# A minibinder and a RelE/ParE toxin, one variant at a time

Our starting design is a 63-residue minibinder whose three helices lie against a loop-rich patch of its target, a type II toxin-antitoxin system RelE/ParE family toxin from Atopobiaceae. Nothing here is measured: every structure and every effect on binding is a computed prediction.

Target sequence: MACEVVVTDEAKEDLDAAVLYLTESLGVPAAAGDLLDAFDGFVAKVEAFPLMYPTARESRLARLGYRKAALEGYLALYRVKGEKVYVAHVFHQSQDYARLV

Starting design: MTEIEKKADEEIEYYAKRTPPENWKKLLESREEILKQYEEEGPNPEEKEIMQELFRQLEKKLQ

Backbone model:
């Protein structure tokens, strides 16, 4: 059976903020669309294959069980707990995300 | 069986118990995209080798 994917409120807020930044601050709505498409594809993949993305590179995040999926200049951090996948964060790849988690 | 082959086989068995067979073709079609995710080394450098072996084993099963 496929895993249930839970996109946390924080991850939804992160994604919304990224889309707003791309559309309003940078004026690149096509990139915002690409990000949303990549996120949808990522959710579909981890629903079926929760272990297909690498363990987070950062030692502390790896010890907490985080995995990392690259999404068009952003990344999603998620964890697998039982039959559920928790998508916890969406960060820009340039952020110091290990300090923010 | 090498350690890499054994770990890839264990992961395939994990999915075989949980994921419908139609999803296996979709996974194989995503091979290059998924392997790109492993281009940077993480704290466990064998993860890329395990994933490469997983795709090799999967390709053989679906031929």
């Amino acid at each position: 059976m496929a895993c249930e994917v839970v996109v946390t409120d924080e991850a939804k807020e992160d994604l919304d903020a990224a889309v707003l930044y791309l559309t309003e601050s940078l004026g690149v709505p096509a990139a915002a669309g690409d990000l949303l498409d990549a996120f949808d594809g990522f959710v579909a993949k981890v629903e079926a294959f929760p272990l297909m993305y690498p363990t987070a590179r950062e030692s502390r995040l790896a010890r907490l069980g985080y995995r990392k999926a690259a999404l068009e200049g952003y990344l999603a951090l998620y964890r697998v707990k039982g039959e559920k996948v928790y998508v916890a964060h969406v960060f820009h790849q340039s952020q110091d995300y290990a300090r923010l988690v | 069986m090498t350690e890499i082959e054994k770990k890839a086989d264990e992961e395939i068995e994990y999915y075989a118990k949980r994921t419908p067979p139609e999803n296996w073709k979709k996974l194989l079609e995503s091979r290059e995209e998924i392997l790109k995710q492993y281009e940077e080394e993480g704290p466990n450098p064998e993860e890329k080798e395990i994933m490469q072996e997983l795709f090799r084993q999967l390709e053989k099963k679906l031929q």

The binder's first helix lies over target Phe49 to Met52 and reaches the target's N-terminus. Its second helix covers target Met52 to Pro54, and its third meets target Met52 and Thr55. Each variant is built on the current lead, the best design so far, and compared with it.

## 1. Y15F

Binder Tyr15, in helix 1, rests on target Phe49 through Met52 and hydrogen-bonds to the target's Leu51 backbone. Would Y15F bind more weakly than the current lead, or more strongly?

Prediction: Probably neither; roughly equal, so the lead stays. Phe15 has no lasting contact, and the binder shifts. New interactions, including a hydrogen bond from binder Tyr14 to the target's Gly82 backbone, may offset the lost hydroxyl.

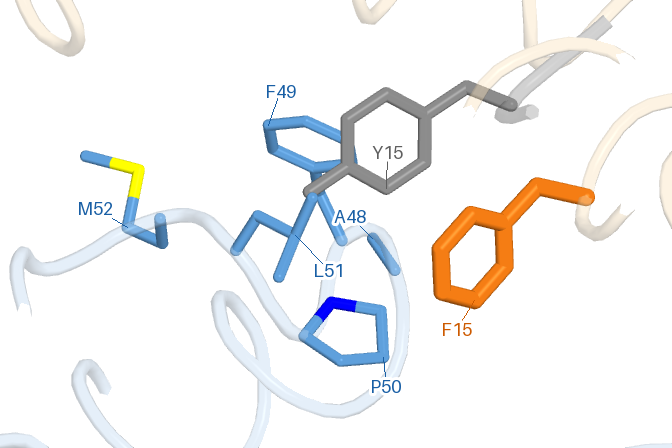
Y15F beside target Ala48 through Met52, with the old side chain gray, the new one orange and target residues blue. These views use one predicted model apiece and draw its polar contacts as dashes; the description keeps to bonds found in a majority of the models.

## 2. E33A

Binder Glu33, in helix 2, forms a salt bridge with target Lys45. Would E33A make the binder better?

Prediction: Probably not; it looks worse. The variant cannot be placed reliably on the target. Alanine cannot pair with a positive charge, so the missing bridge is a plausible cause.

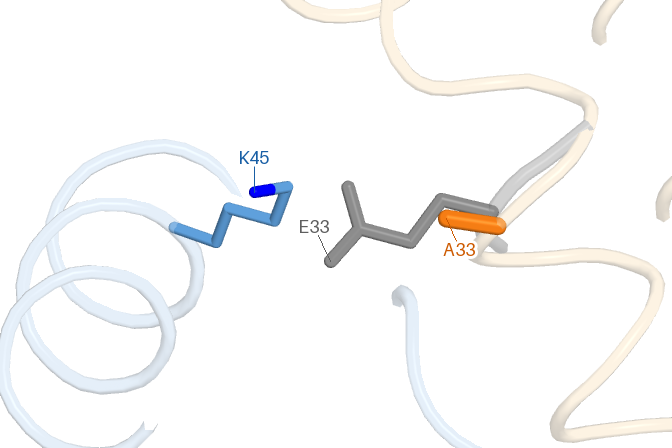
E33A near target Lys45, with the variant laid onto the earlier design's pose.

## 3. T19A

Binder Thr19, in the first loop, touches target Phe49 and hydrogen-bonds to the target's Ala48 backbone. How does T19A stack up against the current lead?

Prediction: Roughly level, and threonine stays. Ala19 only grazes target Met1. Binder Tyr38 gains a hydrogen bond to the target's Leu51 backbone and binder Met51 reaches target Phe49, which may compensate.

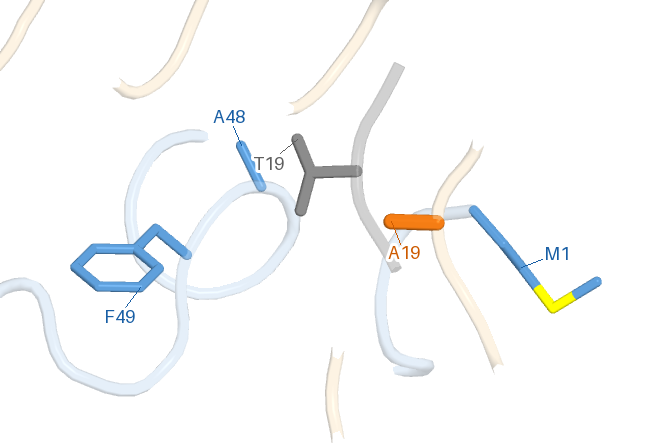
T19A with target Met1, Ala48 and Phe49.

## 4. Y14Q and L27G

Binder Tyr14, in helix 1, leans on target Leu51, while binder Leu27, in helix 2, meets target Phe49 and Met52. Do Y14Q and L27G together damage binding?

Prediction: They don't; binding looks stable, and the lead stays. Gln14 has no steady partner, and Gly27 hardly reaches target Phe49. The binder shifts, bringing its Arg18 against target Val80 and Glu83, perhaps making up for lost hydrophobic contact.

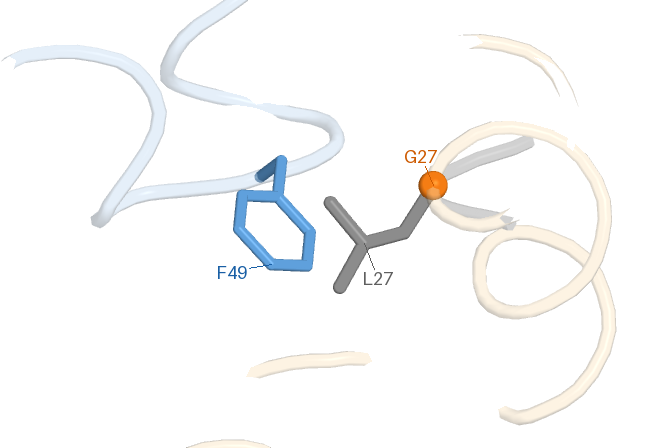
L27G near target Phe49, with the old binder laid onto the new pose.

## 5. R18K and E47Q

Binder Arg18, in helix 1, pairs with target Glu83 and makes backbone hydrogen bonds with target Met1 and Ala2. Binder Glu47, in helix 3, hydrogen-bonds to target Thr55. Briefly: what do R18K and E47Q do to binding?

Prediction: They impair it. No reliable pose emerges. Lysine offers fewer hydrogen-bonding options than arginine, and glutamine lacks glutamate's charge; either change could be responsible.

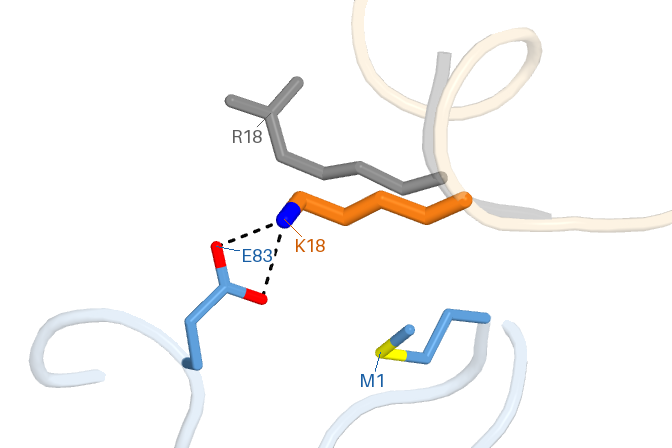
R18K with target Met1 and Glu83.

## 6. Y14I

Return to binder Tyr14, resting against target Leu51. Would Y14I bind more weakly than the current lead, or more strongly?

Prediction: More strongly, most likely, and it becomes the current lead. Ile14 itself holds no steady contact. The binder shifts: its Tyr15 leaves target Pro50 and Leu51, its Ile34 gains target Phe49, and its Tyr38 hydrogen-bonds to the target's Arg67 and Leu51 backbone. The benefit seems indirect, arising from this new seating.

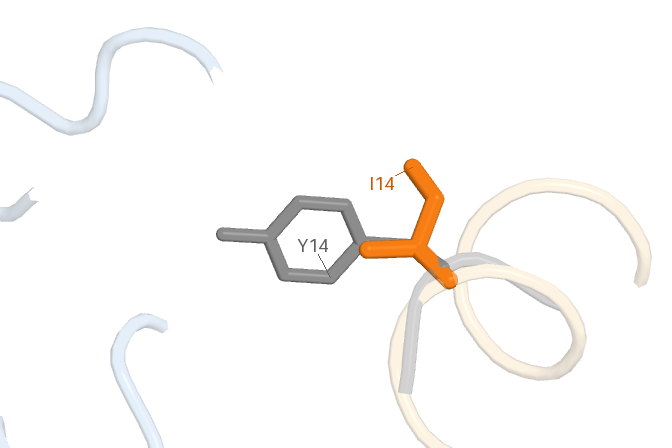
Y14I, with the old binder laid onto the new pose and no target residue close enough to draw.

## 7. P20V, Q37H and E41Q

Binder Pro20, in the first loop, brushes target Met1. In binder helix 2, Gln37 lies against target Tyr53 and Glu41 grazes target Arg57. Would P20V, Q37H and E41Q make the binder better?

Prediction: Probably, yes, and by a wide margin; all three enter the current lead. Val20 has no steady contact, His37 keeps target Tyr53, and Gln41 settles on target Pro54. Binder Tyr15 and Arg18 also gain contacts with target Ala2. A histidine ring may suit an aromatic neighbor, but this variant cannot apportion the credit.

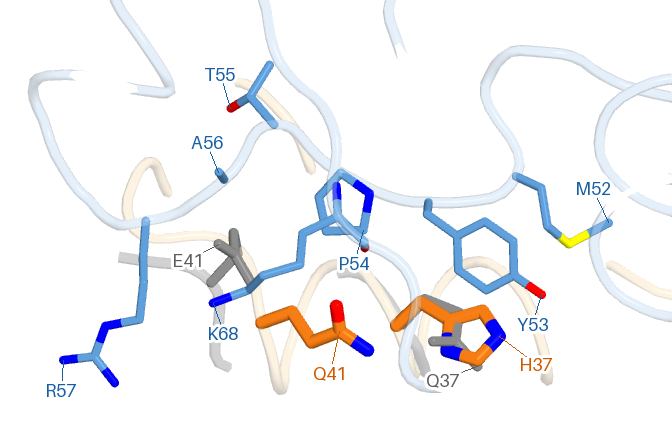
E41Q and Q37H with target Met52 through Arg57 and Lys68.

## 8. T19A and Q41N

Binder Thr19 now rests on target Ala2, and binder Gln41 on target Pro54. How does T19A with Q41N stack up against the current lead?

Prediction: Far behind it. Ala19 only brushes target Met1, Asn41 skims target Pro54, Thr55 and Arg57, and binder Tyr15 and Arg18 lose contacts with target Ala2. Both new side chains are shorter, so either may lack the necessary reach.

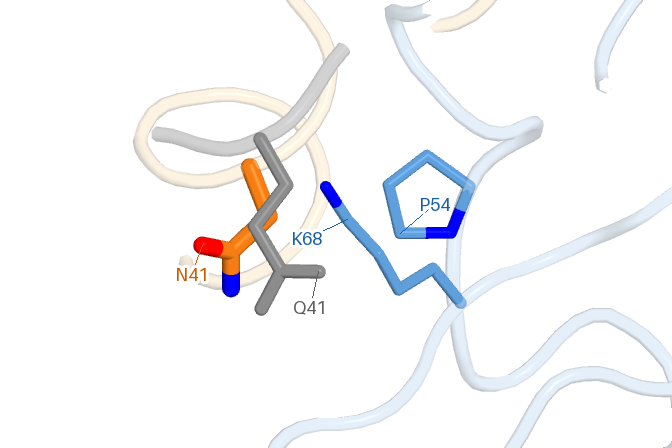
Q41N with target Pro54 and Lys68.

## 9. H37Q and Q41N

Binder His37 and Gln41, a helical turn apart, cover target Tyr53 and Pro54. Do H37Q and Q41N damage binding?

Prediction: They do; binding suffers badly. Gln37 still meets target Tyr53, but Asn41 hardly reaches target Pro54. Binder Tyr15 and Arg18 again lose contacts with target Ala2, even with binder Thr19 intact, suggesting that helix 2 influences how helix 1 sits.

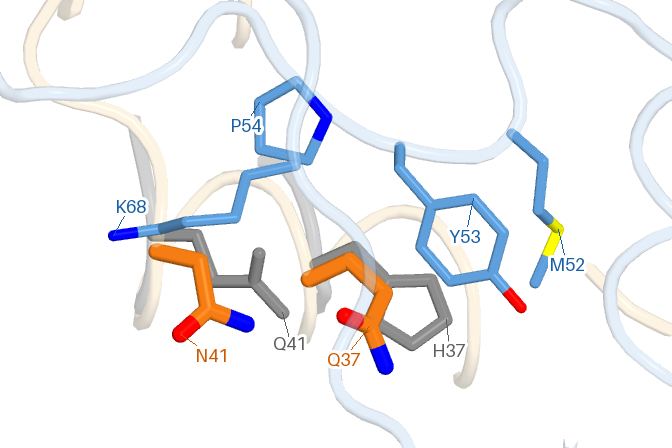
Q41N and H37Q with target Met52, Tyr53, Pro54 and Lys68.

## 10. I14Y and T19A

Binder Ile14 just grazes target Gly82, while binder Thr19 contacts target Ala2. Briefly: what do I14Y and T19A do to binding?

Prediction: They impair it greatly. Tyr14 hydrogen-bonds to the target's Gly82 backbone, but Ala19 has no steady partner, binder Tyr15 leaves target Ala2, and binder Leu54 leaves target Phe49. The new hydrogen bond apparently cannot repay those losses.

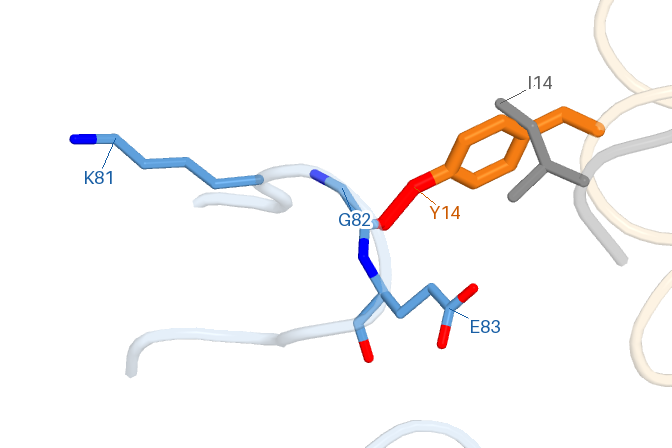
I14Y with target Lys81, Gly82 and Glu83.

## 11. L54I

Binder Leu54, in helix 3, sits against target Phe49. Would L54I bind more weakly than the current lead, or more strongly?

Prediction: More weakly, most likely. Ile54 merely brushes target Leu51, and binder Tyr15 loses target Ala2. Isoleucine branches closer to the backbone than leucine, a shape that probably fits the target's ring less well.

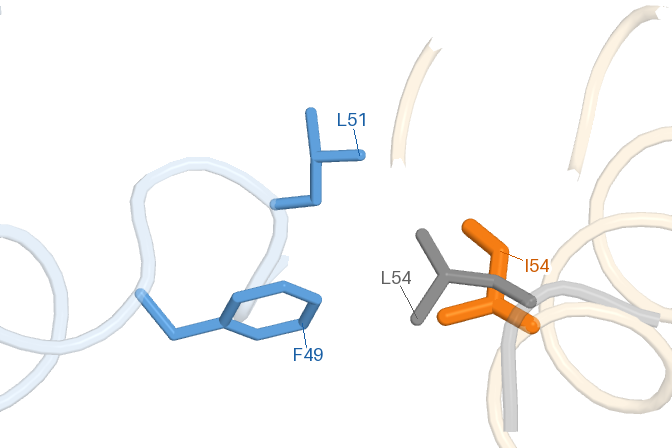
L54I with target Phe49 and Leu51.

## 12. T19A, H37Q and P43A

Binder Thr19 and His37 touch target Ala2 and Tyr53 respectively; binder Pro43, in the second loop, meets target Arg57. Would T19A, H37Q and P43A make the binder better?

Prediction: Probably not; it looks much worse. Ala19 grazes target Met1, Gln37 keeps target Tyr53, and Ala43 lies on target Pro54. Binder Arg18 loses its salt bridge to target Glu83 and its hydrogen bond to target Ala2. That loosening may explain the drop, though no single substitution can be blamed.

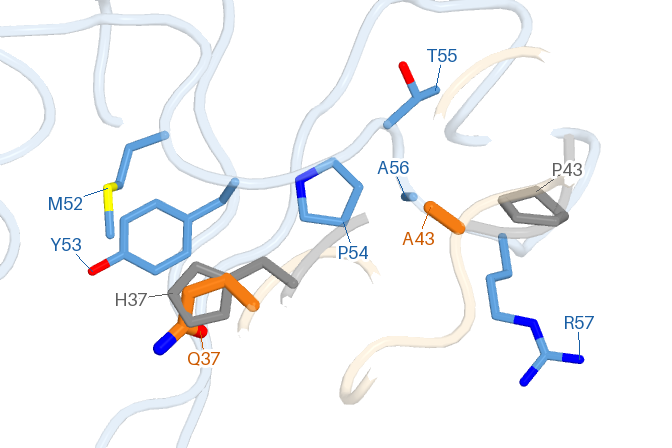
H37Q and P43A with target Met52 through Arg57.

## 13. E47K

Binder Glu47 hydrogen-bonds to both the backbone and side chain of target Thr55 and forms a salt bridge with target Arg67. How does E47K stack up against the current lead?

Prediction: Far behind it. There is no dependable pose to inspect. Lysine's charged amine cannot accept hydrogen bonds as a carboxylate does, and it probably repels target Arg67.

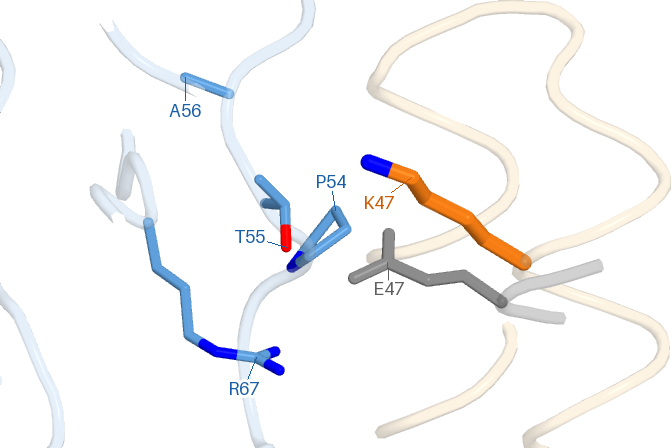
E47K with target Pro54, Thr55, Ala56 and Arg67.

## 14. E11V

Binder Glu11, in helix 1, lies against target Leu51. Does E11V damage binding?

Prediction: It does; binding suffers severely. Val11 still touches target Leu51, so the local contact does not explain it. Binder Arg18 and Thr19 lose contacts with target Ala2, and binder Met51 leaves target Leu51. Valine, a poorer helix former, may unsettle helix 1.

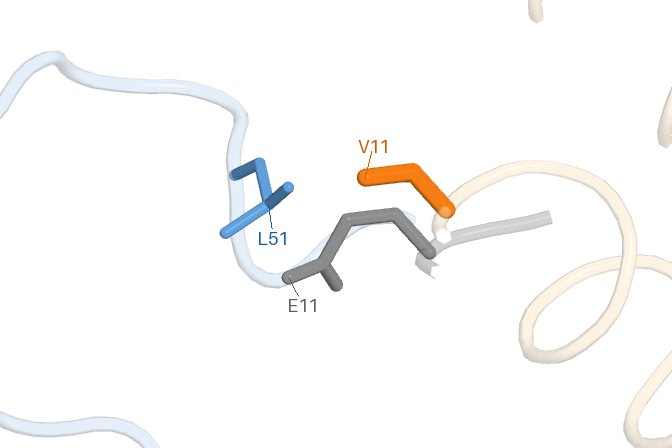
E11V with target Leu51.

## 15. V20P

Binder Val20, in the first loop, has no lasting contact with the target. Briefly: what does V20P do to binding?

Prediction: It impairs it. Pro20 has no steady partner either, but binder Tyr15 and Thr19 leave target Ala2, and binder Arg18 loses its bridge to target Glu83. This reversal isolates a contribution from valine, which may allow a loop shape that proline's ring restricts.

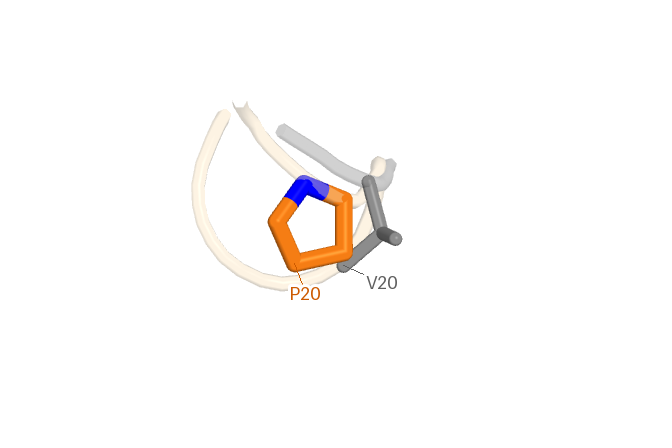
V20P, with no target residue close enough to draw.

## 16. L27I

Binder Leu27 reaches from helix 2 to target Phe49. Would L27I bind more weakly than the current lead, or more strongly?

Prediction: Much more weakly, most likely. Ile27 keeps target Phe49, yet binder Tyr15 and Thr19 lose target Ala2. The different branching may disturb the neighboring loop, though the contacts leave the size of the drop unexplained.

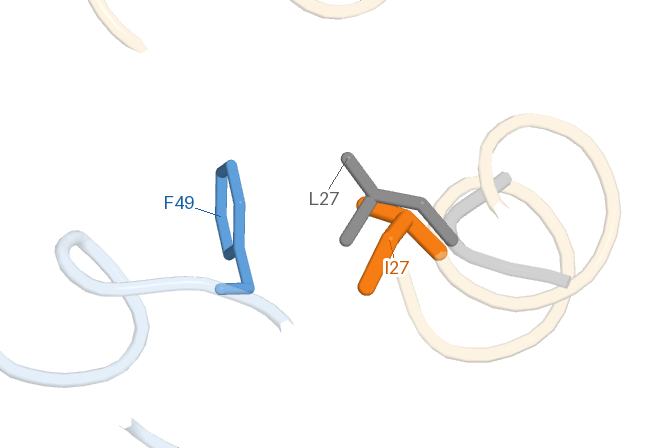
L27I with target Phe49.

## 17. G42S and P43A

In the binder's second loop, Gly42 grazes target Pro54 and Pro43 rests on target Arg57. Would G42S and P43A make the binder better?

Prediction: Probably, yes, and both enter the current lead. Ser42 sits against target Pro54, while Ala43 keeps target Arg57. Serine may fill a small gap, and removing proline may let the loop adjust; their effects are not separated here.

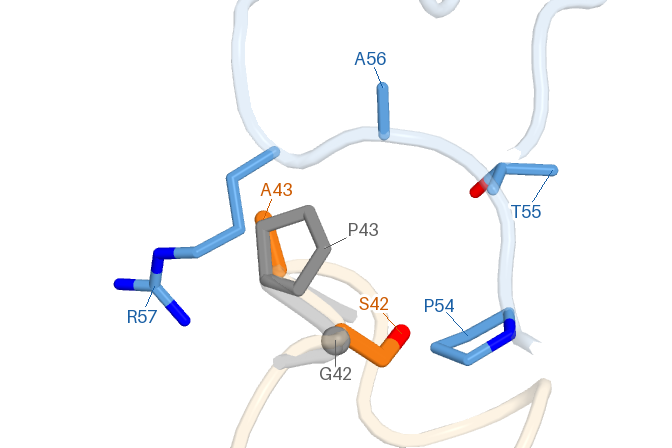
G42S and P43A with target Pro54 through Arg57.

## 18. I12V and T19A

Binder Ile12, in helix 1, has no steady target contact; binder Thr19 meets target Ala2. How does I12V with T19A stack up against the current lead?

Prediction: Far behind it. Val12 has no steady partner, Ala19 only skims target Met1, and binder Tyr15 and Arg18 no longer rest on target Ala2. Threonine may support this corner, or shortening Ile12 may loosen the binder's own packing.

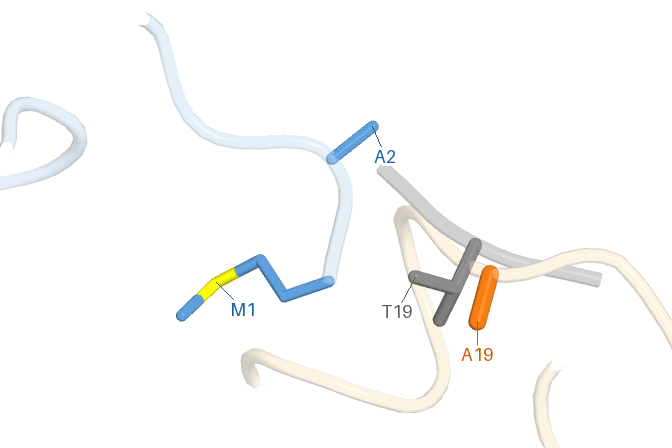
T19A with target Met1 and Ala2.

## 19. E11L, I12V and T19A

Binder Glu11 touches target Leu51, binder Ile12 has no lasting target partner, and binder Thr19 touches target Ala2. Do E11L, I12V and T19A damage binding?

Prediction: They do; binding suffers heavily. Leu11 keeps target Leu51, Val12 gains nothing, and Ala19 brushes target Met1. Binder Tyr15 trades target Ala2 for Met1, and binder Leu54 loses target Phe49. A hydrophobic side chain at position 11 apparently cannot rescue the other two substitutions.

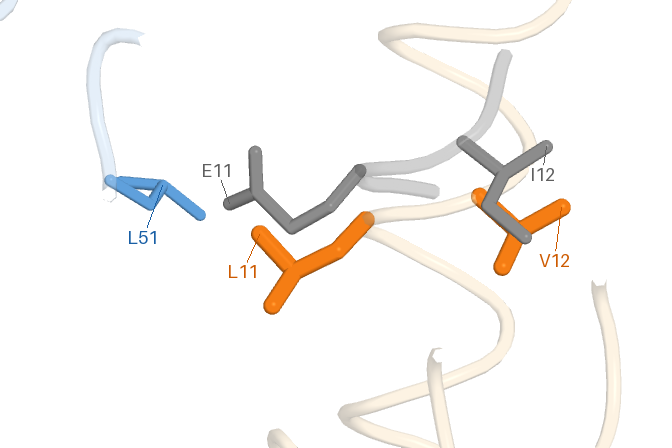
E11L and I12V with target Leu51.

## What this target wants from a binder

The best design overall is variant 17, carrying Y14I, P20V, Q37H, E41Q, G42S and P43A. It is predicted to bind far better than the starting design, with a confidently modelled interface.

Final design: MTEIEKKADEEIEIYAKRTVPENWKKLLESREEILKHYEEQSANPEEKEIMQELFRQLEKKLQ

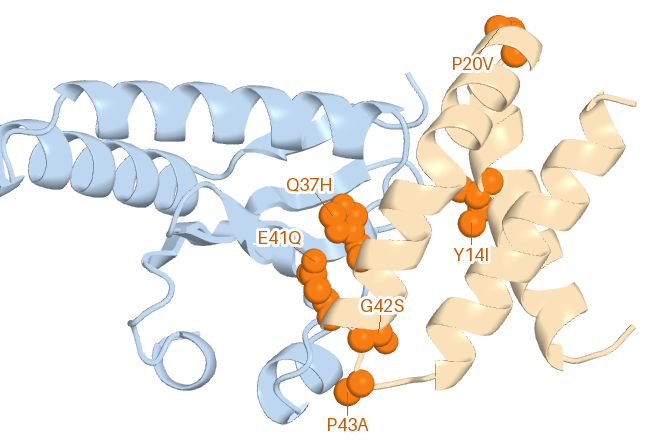
The final complex, with the target pale blue, the binder pale orange and side chains that differ from the start as orange spheres.

The predictions favor a hydrophobic center, with binder Tyr15, Leu27, Ile34, Met51 and Leu54 gathered around target Phe49. Shape counts here: leucine is preferred to isoleucine at both 27 and 54.

Around that center, they favor matched polar groups: binder Glu33 for target Lys45, binder Glu47 for target Thr55, and binder Arg18 for target Glu83, although Arg18 is never changed alone. Binder Tyr38, never varied, hydrogen-bonds to the target's Arg67 and Leu51 backbone. Along target Tyr53 to Arg57, the favored binder combination is a histidine ring at 37, glutamine's reach at 41, and small serine and alanine side chains at 42 and 43.

They also favor keeping binder Tyr15, Arg18 and Thr19 against target Ala2, since many variants predicted to be weaker lose contact there. Binder Ile14 and Val20 appear to help indirectly, without steady contacts of their own.

Finally, the predictions argue against alanine at binder position 33, lysine at 47, proline at 20 and valine at 11. T19A deserves caution: it looks harmless alone in the starting design, but every later combination containing it is predicted to bind far worse. A substitution tolerated in one pose needs to be assessed again when the binder moves.